Minibinder design against a SUKH-4 immunity protein

Target, a SUKH-4 immunity protein from Micromonosporaceae (possibly one domain of it): MWTLHRRDDGQTIADLVVTGGNFPWLDARVQPRDGLAEFRPLFAEQLRLLDGGSDAESWDRAYGAVRNAVTLRYPEGDEAPEFILHISGDAAWWRWNDEPTDQEDD

Starting binder, 92 residues: SDNDKFRITIRLEEDEYGNDYVYIKLVWIDNDGNVHVEEWRIYVDDEERKRKVLARIRSILRGIGVSERMVEKALKFLKRVIGPLFSVAKAR

Backbone model:
Amino acid sequence: MWTLHRRDDGQTIADLVVTGGNFPWLDARVQPRDGLAEFRPLFAEQLRLLDGGSDAESWDRAYGAVRNAVTLRYPEGDEAPEFILHISGDAAWWRWNDEPTDQEDD
Amino acid sequence: SDNDKFRITIRLEEDEYGNDYVYIKLVWIDNDGNVHVEEWRIYVDDEERKRKVLARIRSILRGIGVSERMVEKALKFLKRVIGPLFSVAKAR
């Protein structure tokens, strides 16, 4: 079970039940726990900024805000070093890297 | 680019008898520009079938010139999804 955690204290705030994927994006149903509601505005704003444009500064800010607020853990319990995560309603979708600091790979 | 050459879809499905399997679909464009589709079913805990399907996907991607980096990313992705889907199926 992939899990979402509040970065400040490590509290588990959601279970992510994998339902499938479209490479490189993994899809899941969100099972919310206490604490997820606090971050729903953050995820909504991220999606709004993504929908409203693609300038690098806005994207970097949205990307960083999620990464500064939460961590994503593998089923084994280790943290994914890098990820892009979206949550809307009871759906989540993400991609990840197993290594920190992938070089300029666009 | 490499990701313009192929697409992979994976999900948990149920056959008409109620047995769960991991469904995988690969769509690719060959070197002549023709579109191909191949689909697989991997029933829960069939590790031999899983190995064969991943090897087939590796062979196809290499054959159309996908970089080794991207081939390994695709295979890691599939390995990371199949296990959780088996776990979901067993929990039912």

The site centred on a target strand running from Val18 to Asn22 and the loop that follows it at Phe23. Strand 1 of the binder paired with this stretch through backbone hydrogen bonds, from Ile8 to target Phe23 and from Ile10 to target Gly21. Binder helix 2 lay across the adjoining, largely hydrophobic surface, which included target Leu26 and Trp96 and had acidic residues at its rim. All structures and binding outcomes here were predicted in silico, not measured.

Each variant was made from the best design so far, called the reference, and compared with it. Residues belong to the binder unless marked as the target's.

1. The Ile8His, Arg11Leu, Arg69Lys, Phe77Tyr variant was expected to bind far more weakly than the reference. It could not be placed reliably on the target. Phe77 had nestled among target Gly21, Phe23, Pro24, Trp25, Leu26 and Trp96, where an added hydroxyl may have been costly to bury. The pairing strand and the salt bridge from Arg69 to target Asp105 could also have suffered, so no single cause stood out.

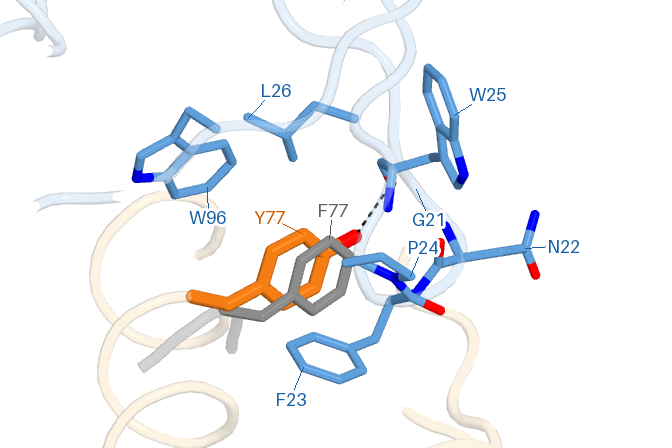
Phe77Tyr, with the old side chain gray, the new one orange, and target residues including Phe23, Leu26 and Trp96 blue. Throughout, dashed lines are the polar contacts of just the one model drawn; the text goes by what most predictions agree on, which may be fewer bonds.

2. The binder carrying Lys76Phe and Phe77Val showed a large loss of predicted affinity. No dependable binding pose emerged. Lys76 had only grazed target Asp98, so the likelier cause was replacing the central ring of helix 2 with valine, which is much smaller and a poor helix former.

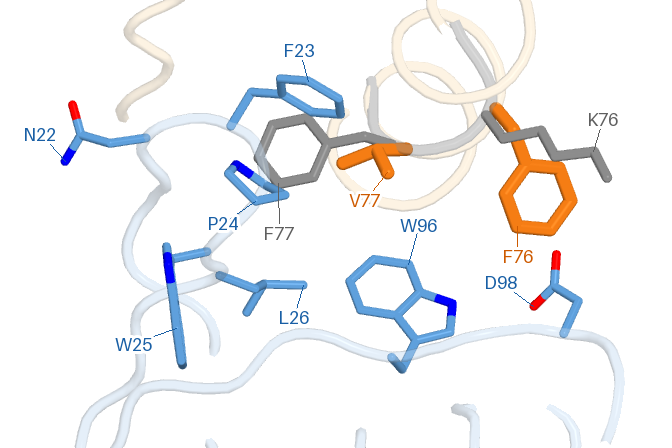
Phe77Val and Lys76Phe, laid onto the earlier design's pose, with target Phe23, Trp96 and Asp98.

3. Variant Arg80Gln was predicted to be affinity-lowering. On helix 2, Arg80 had rested against target Tyr74 and Trp96 and formed a salt bridge with target Glu76. The shorter, neutral glutamine kept only a faint contact with target Trp96, suggesting that reach and positive charge were both useful here.

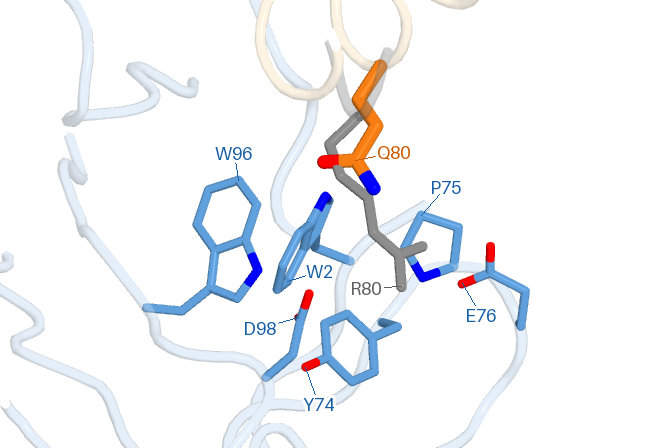
Arg80Gln beside target Tyr74, Glu76 and Trp96.

4. With Phe6Tyr, Ile10Leu, Lys73Ile and Lys76Arg, the binder was expected to hold the target much more weakly. Leu10 kept the backbone hydrogen bond to target Gly21 but no longer packed against it, and Ile73 met target Phe23 without the lysine's salt bridge to target Asp105. Met70 also lost touch with target Phe23, as did Phe77 with target Gly21. Several small losses may have added up.

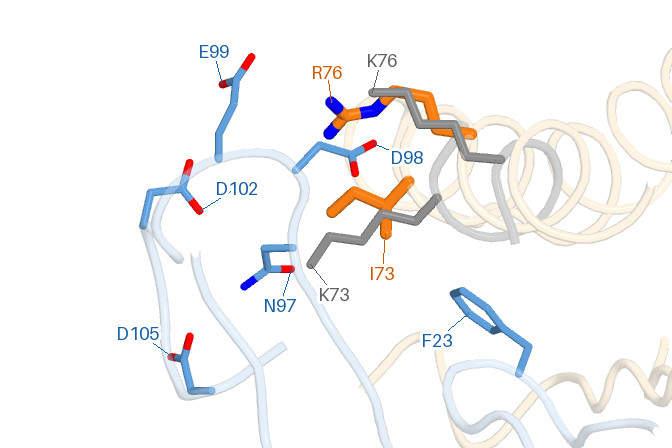
Lys73Ile and Lys76Arg near target Phe23, Asp98 and Asp105.

5. The binder carrying Pro84Met showed a gain in predicted affinity and became the reference. Proline, late in helix 2, had contacted only target Val18, whereas methionine also reached target Trp2 and Leu26. The longer side chain probably filled this patch better, and removing proline may have relaxed the helix. Elsewhere, Leu12 gained a backbone hydrogen bond to target Thr19, Arg80 traded packing on target Trp96 for a salt bridge with target Asp98, and Phe77 lost contact with target Gly21.

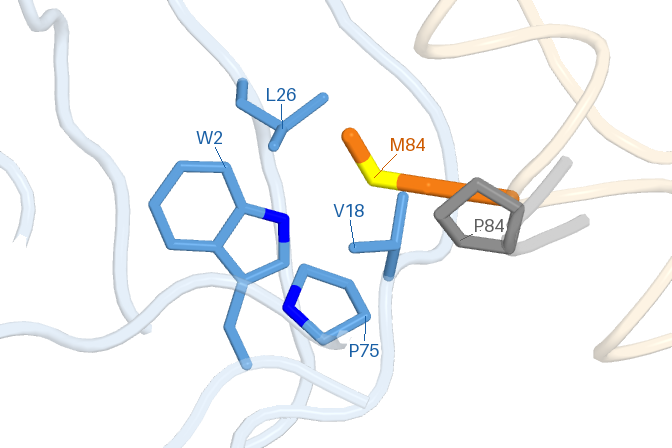
Pro84Met with target Trp2, Val18, Leu26 and Pro75.

6. The Phe77Leu, Met84Ala variant was computed to be strongly affinity-lowering. Its position on the target was uncertain. Phe77 had covered target Phe23, Pro24, Trp25 and Trp96, and Met84 the patch around target Val18. Both replacements were nonpolar but smaller, which suggested that hydrophobic character without enough bulk did not suffice.

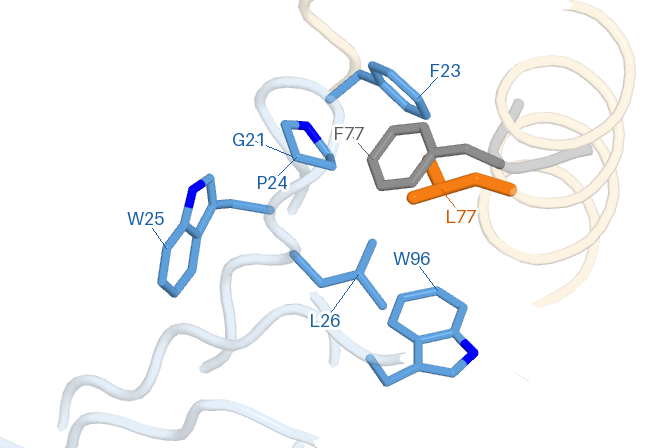
Phe77Leu among target Phe23, Pro24, Trp25 and Trp96.

7. The Ile8Ala, Lys76Arg, Phe77Asp, Arg80Asp variant was expected to bind far more weakly than the reference. No credible complex was obtained. In the old pose, Asp77 would have buried a charge among hydrophobic residues, and Asp80 would have faced target Asp98, the arginine's former salt-bridge partner. Either could have been damaging, though neither was tested alone.

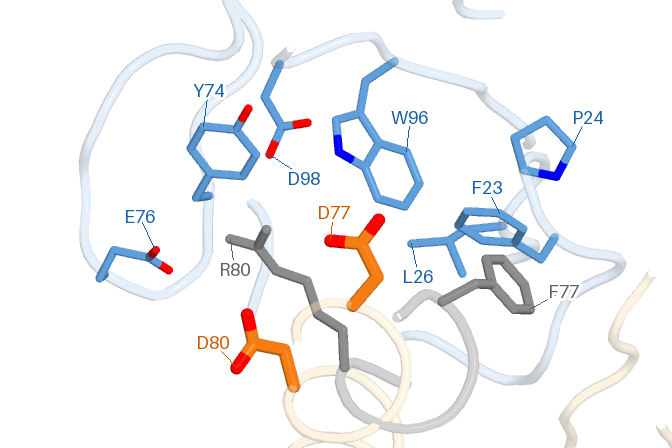
Phe77Asp and Arg80Asp with target Phe23, Glu76, Trp96 and Asp98.

8. The binder carrying Arg7Gln and Phe77Trp showed higher predicted affinity, and both substitutions joined Met84 in the reference. Trp77 retained contact with target Phe23, Pro24 and Trp96 and extended to target Gly21 and Asn22. It also hydrogen-bonded to the backbone of target Pro24, which a phenyl ring cannot do. On strand 1, Ile8 now packed against target Phe23 and Ile10 against target Gly20. Position 7 had no lasting target contact before or after, making tryptophan the likelier, though unproven, source of the gain.

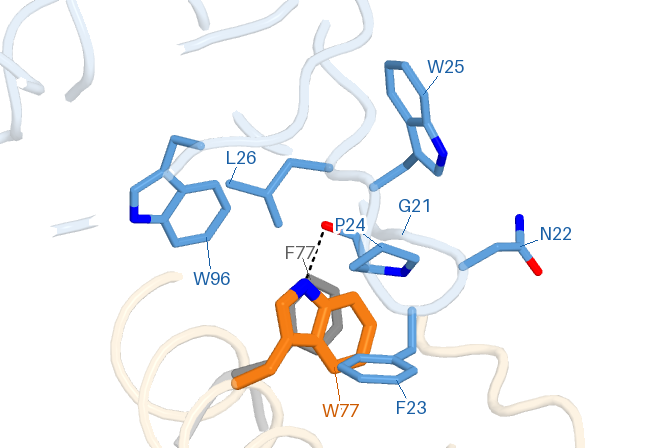
Phe77Trp among target Gly21, Asn22, Phe23, Pro24 and Trp96.

9. The combination of Leu12Phe, Met70Gln, Lys76His and Val88Ile was predicted to be affinity-lowering. Phe12 lost the backbone hydrogen bond to target Thr19, and His76 replaced a salt bridge to target Asp98 with a hydrogen bond and packing. Leu85 also came away from target Val18 and Thr19. New contacts from Arg80 to target Glu76 and from Met84 to target Pro75 apparently did not compensate.

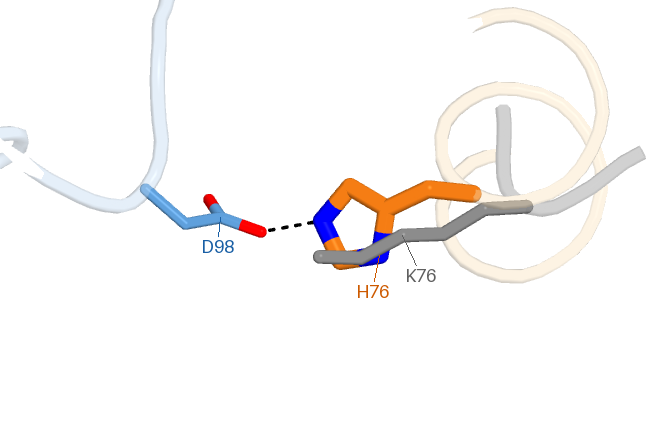
Lys76His next to target Asp98.

10. The Arg11Tyr, Val81Trp variant was expected to bind much more weakly than the reference. It found no well-defined pose. Arg11 had only brushed target Thr19 and Gly20, while Val81 pointed from helix 2 onto target Leu26. There was probably no room for tryptophan at position 81, although an effect of Tyr11 could not be excluded.

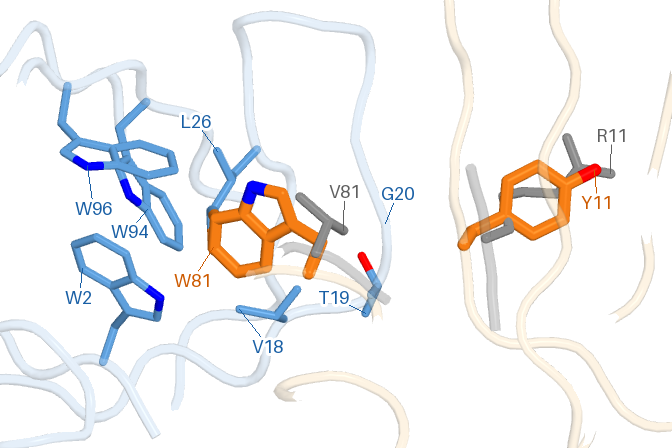
Val81Trp and Arg11Tyr with target Thr19, Gly20, Leu26 and Trp96.

11. The binder carrying Lys73Tyr showed essentially no change in predicted affinity, and the reference was kept. Tyrosine preserved the contact with target Phe23, added one with target Pro24 and removed a positive charge near target Arg95. These changes looked favorable, and the contacts did not explain the lack of a gain.

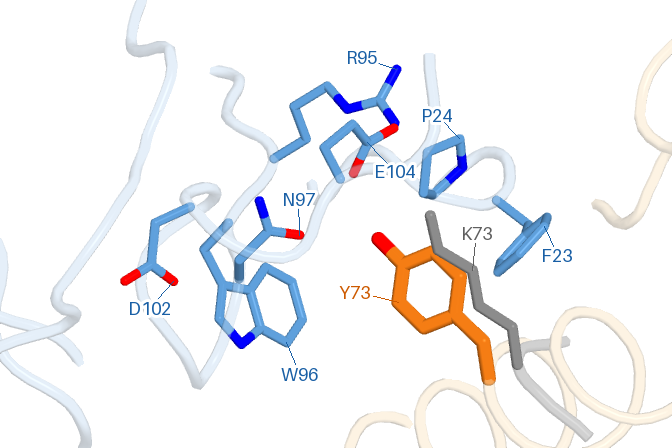
Lys73Tyr beside target Phe23, Pro24 and Arg95.

12. Variant Arg69Met was computed to be roughly affinity-preserving and was not carried forward. In this reference, Arg69 of helix 2 merely skimmed Gln103, Glu104 and Asp105 of the target's tail, and methionine made no persistent contact. The charge at this peripheral position seemed to contribute little.

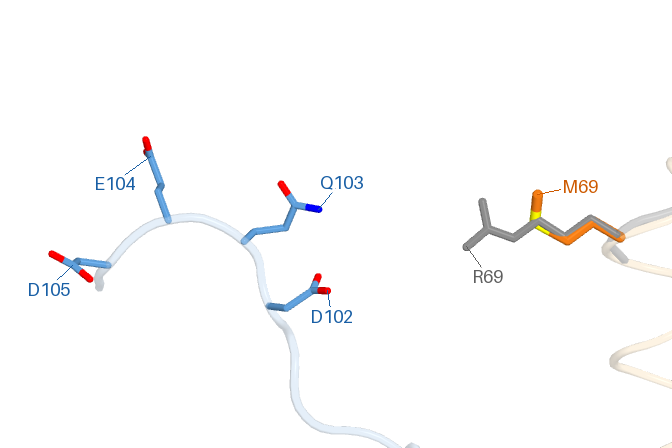
Arg69Met near target Asp102, Gln103, Glu104 and Asp105.

13. The Trp40Phe, Lys52Glu, Ala74Leu, Met84Asp variant was expected to bind more tightly, and all four substitutions entered the reference. Positions 40 (strand 3) and 52 (helix 1) had no regular contact with the target. Leu74 offered target Phe23 a larger nonpolar side chain, while Asp84 exchanged methionine's packing on target Trp2 and Leu26 for a hydrogen bond to that tryptophan and contact with target Val18. New packing joined Thr9, Trp77 and Arg80 to target Asn22, Leu26 and Trp2, respectively, although polar links from Thr9, Leu12 and Arg80 were lost. The gain could not be assigned to one substitution.

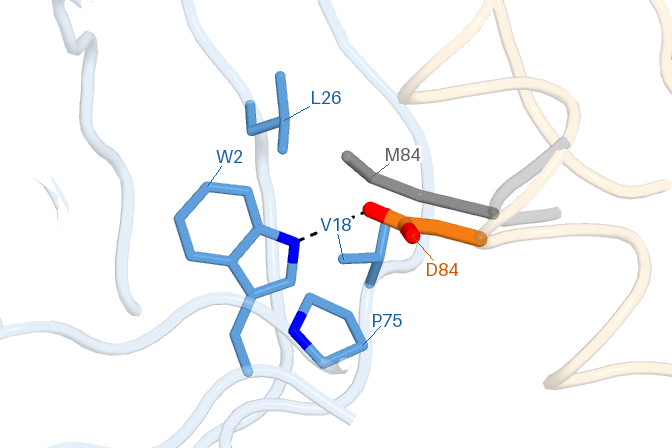
Met84Asp with target Trp2, Val18, Leu26 and Pro75.

14. The binder carrying Lys73Leu, Leu74Val, Arg80Lys and Leu85Phe showed a steep loss of modelled affinity. Val74 and Phe85 kept their predecessors' partners, and Lys80 still paired with target Glu76, though its packing shifted from target Trp2 to target Tyr74. However, Leu73 scarcely reached target Phe23, and Ile8, Ile10 and Trp77 lost packing on target Phe23, Gly20 and Trp25, respectively. This pointed to a general loosening around the target's loop.

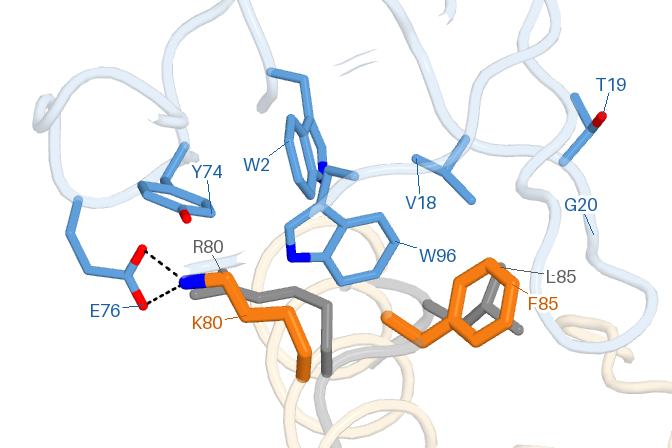
Arg80Lys and Leu85Phe with target Val18, Thr19, Glu76 and Trp96.

15. The Arg11Lys, Asp84Ala variant was predicted to be affinity-lowering. Position 11 remained marginal, while Ala84 kept contact with target Val18 but could not hydrogen-bond to target Trp2, suggesting that this bond had been useful. Ile8 and Ile10 also lost packing, and Lys76 lost its salt bridge to target Asp98. Added contacts from Arg69 to target Asp105 and from Arg80 to target Tyr74 evidently fell short of offsetting this.

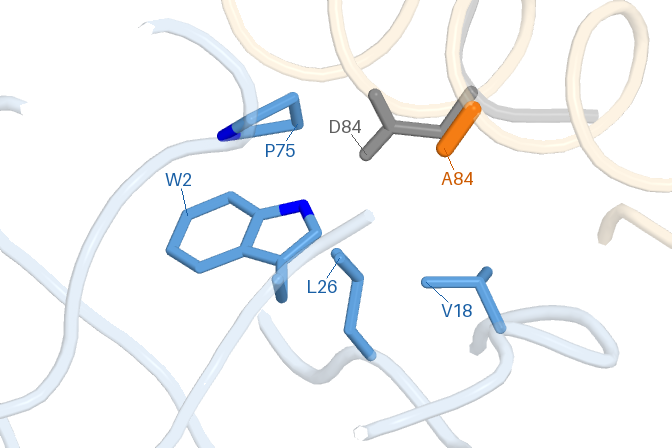
Asp84Ala beside target Trp2, Val18 and Leu26.

16. The Arg80Trp variant was expected to bind far more weakly than the reference. Arginine had lain against target Trp2 and Trp96 while pairing with target Glu76. Tryptophan instead leaned on target Tyr74, Pro75 and Glu76, with no salt bridge. As with glutamine earlier, a neutral side chain seemed poorly matched to a spot that was both aromatic and acidic.

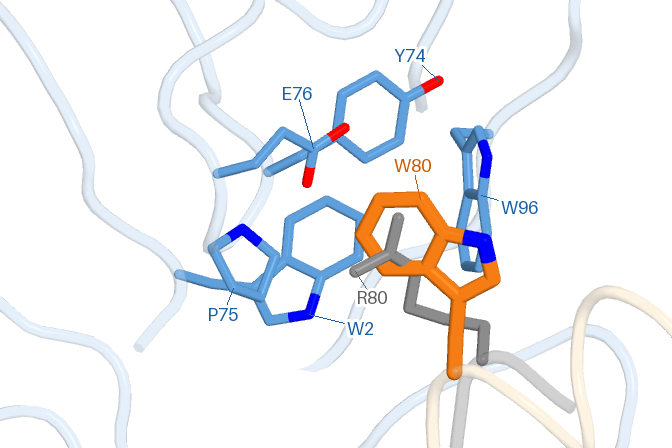
Arg80Trp among target Trp2, Tyr74, Pro75, Glu76 and Trp96.

17. The binder carrying Phe6Tyr, Arg69Lys, Leu74Lys and Lys76Arg showed a loss of predicted affinity. Lys74 still touched target Phe23, but positions 6, 8 and 70 no longer packed against that ring, and Ile10 lost contact with target Gly20. Arg76 did not maintain the salt bridge to target Asp98. Added polarity may have opened the hydrophobic cluster around target Phe23.

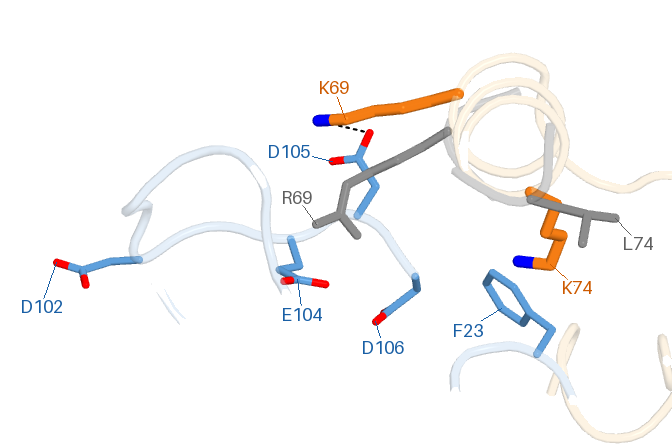
Leu74Lys and Arg69Lys near target Phe23, Glu104 and Asp105.

The best design was variant 13, which was predicted to bind far better than the starting binder. It differed from the start by Arg7Gln, Trp40Phe, Lys52Glu, Ala74Leu, Phe77Trp and Pro84Asp.

Final sequence: SDNDKFQITIRLEEDEYGNDYVYIKLVWIDNDGNVHVEEFRIYVDDEERKREVLARIRSILRGIGVSERMVEKLLKWLKRVIGDLFSVAKAR

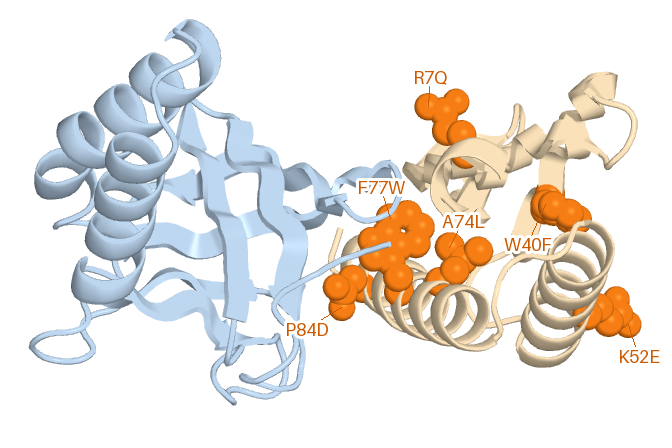
The final complex, with the target pale blue, the binder pale orange and side chains that differ from the start as orange spheres.

Overall, the predictions favored a binder that paired strand 1 with the backbone of target Gly21 and Phe23 and enclosed the ring of the latter with Phe6, Ile8, Met70 and Leu74. On helix 2, they favored tryptophan at position 77, for broad packing and a hydrogen bond to the target's backbone, and arginine at 80, between the target's aromatic and acidic residues. Position 84 did well when it engaged target Trp2, through either methionine's packing or aspartate's hydrogen bond. The best design also kept a compact Val81 on target Leu26, Leu85 on target Val18 and Thr19, and Lys76 opposite target Asp98. Positions 69 and 73 each tolerated an uncharged replacement without benefit.

The clearest change to avoid was a neutral residue at position 80. Smaller or more polar residues at 77, a bulky one at 81, alanine at 84 and added polarity around target Phe23 were also disfavored, though these were seen only alongside other substitutions.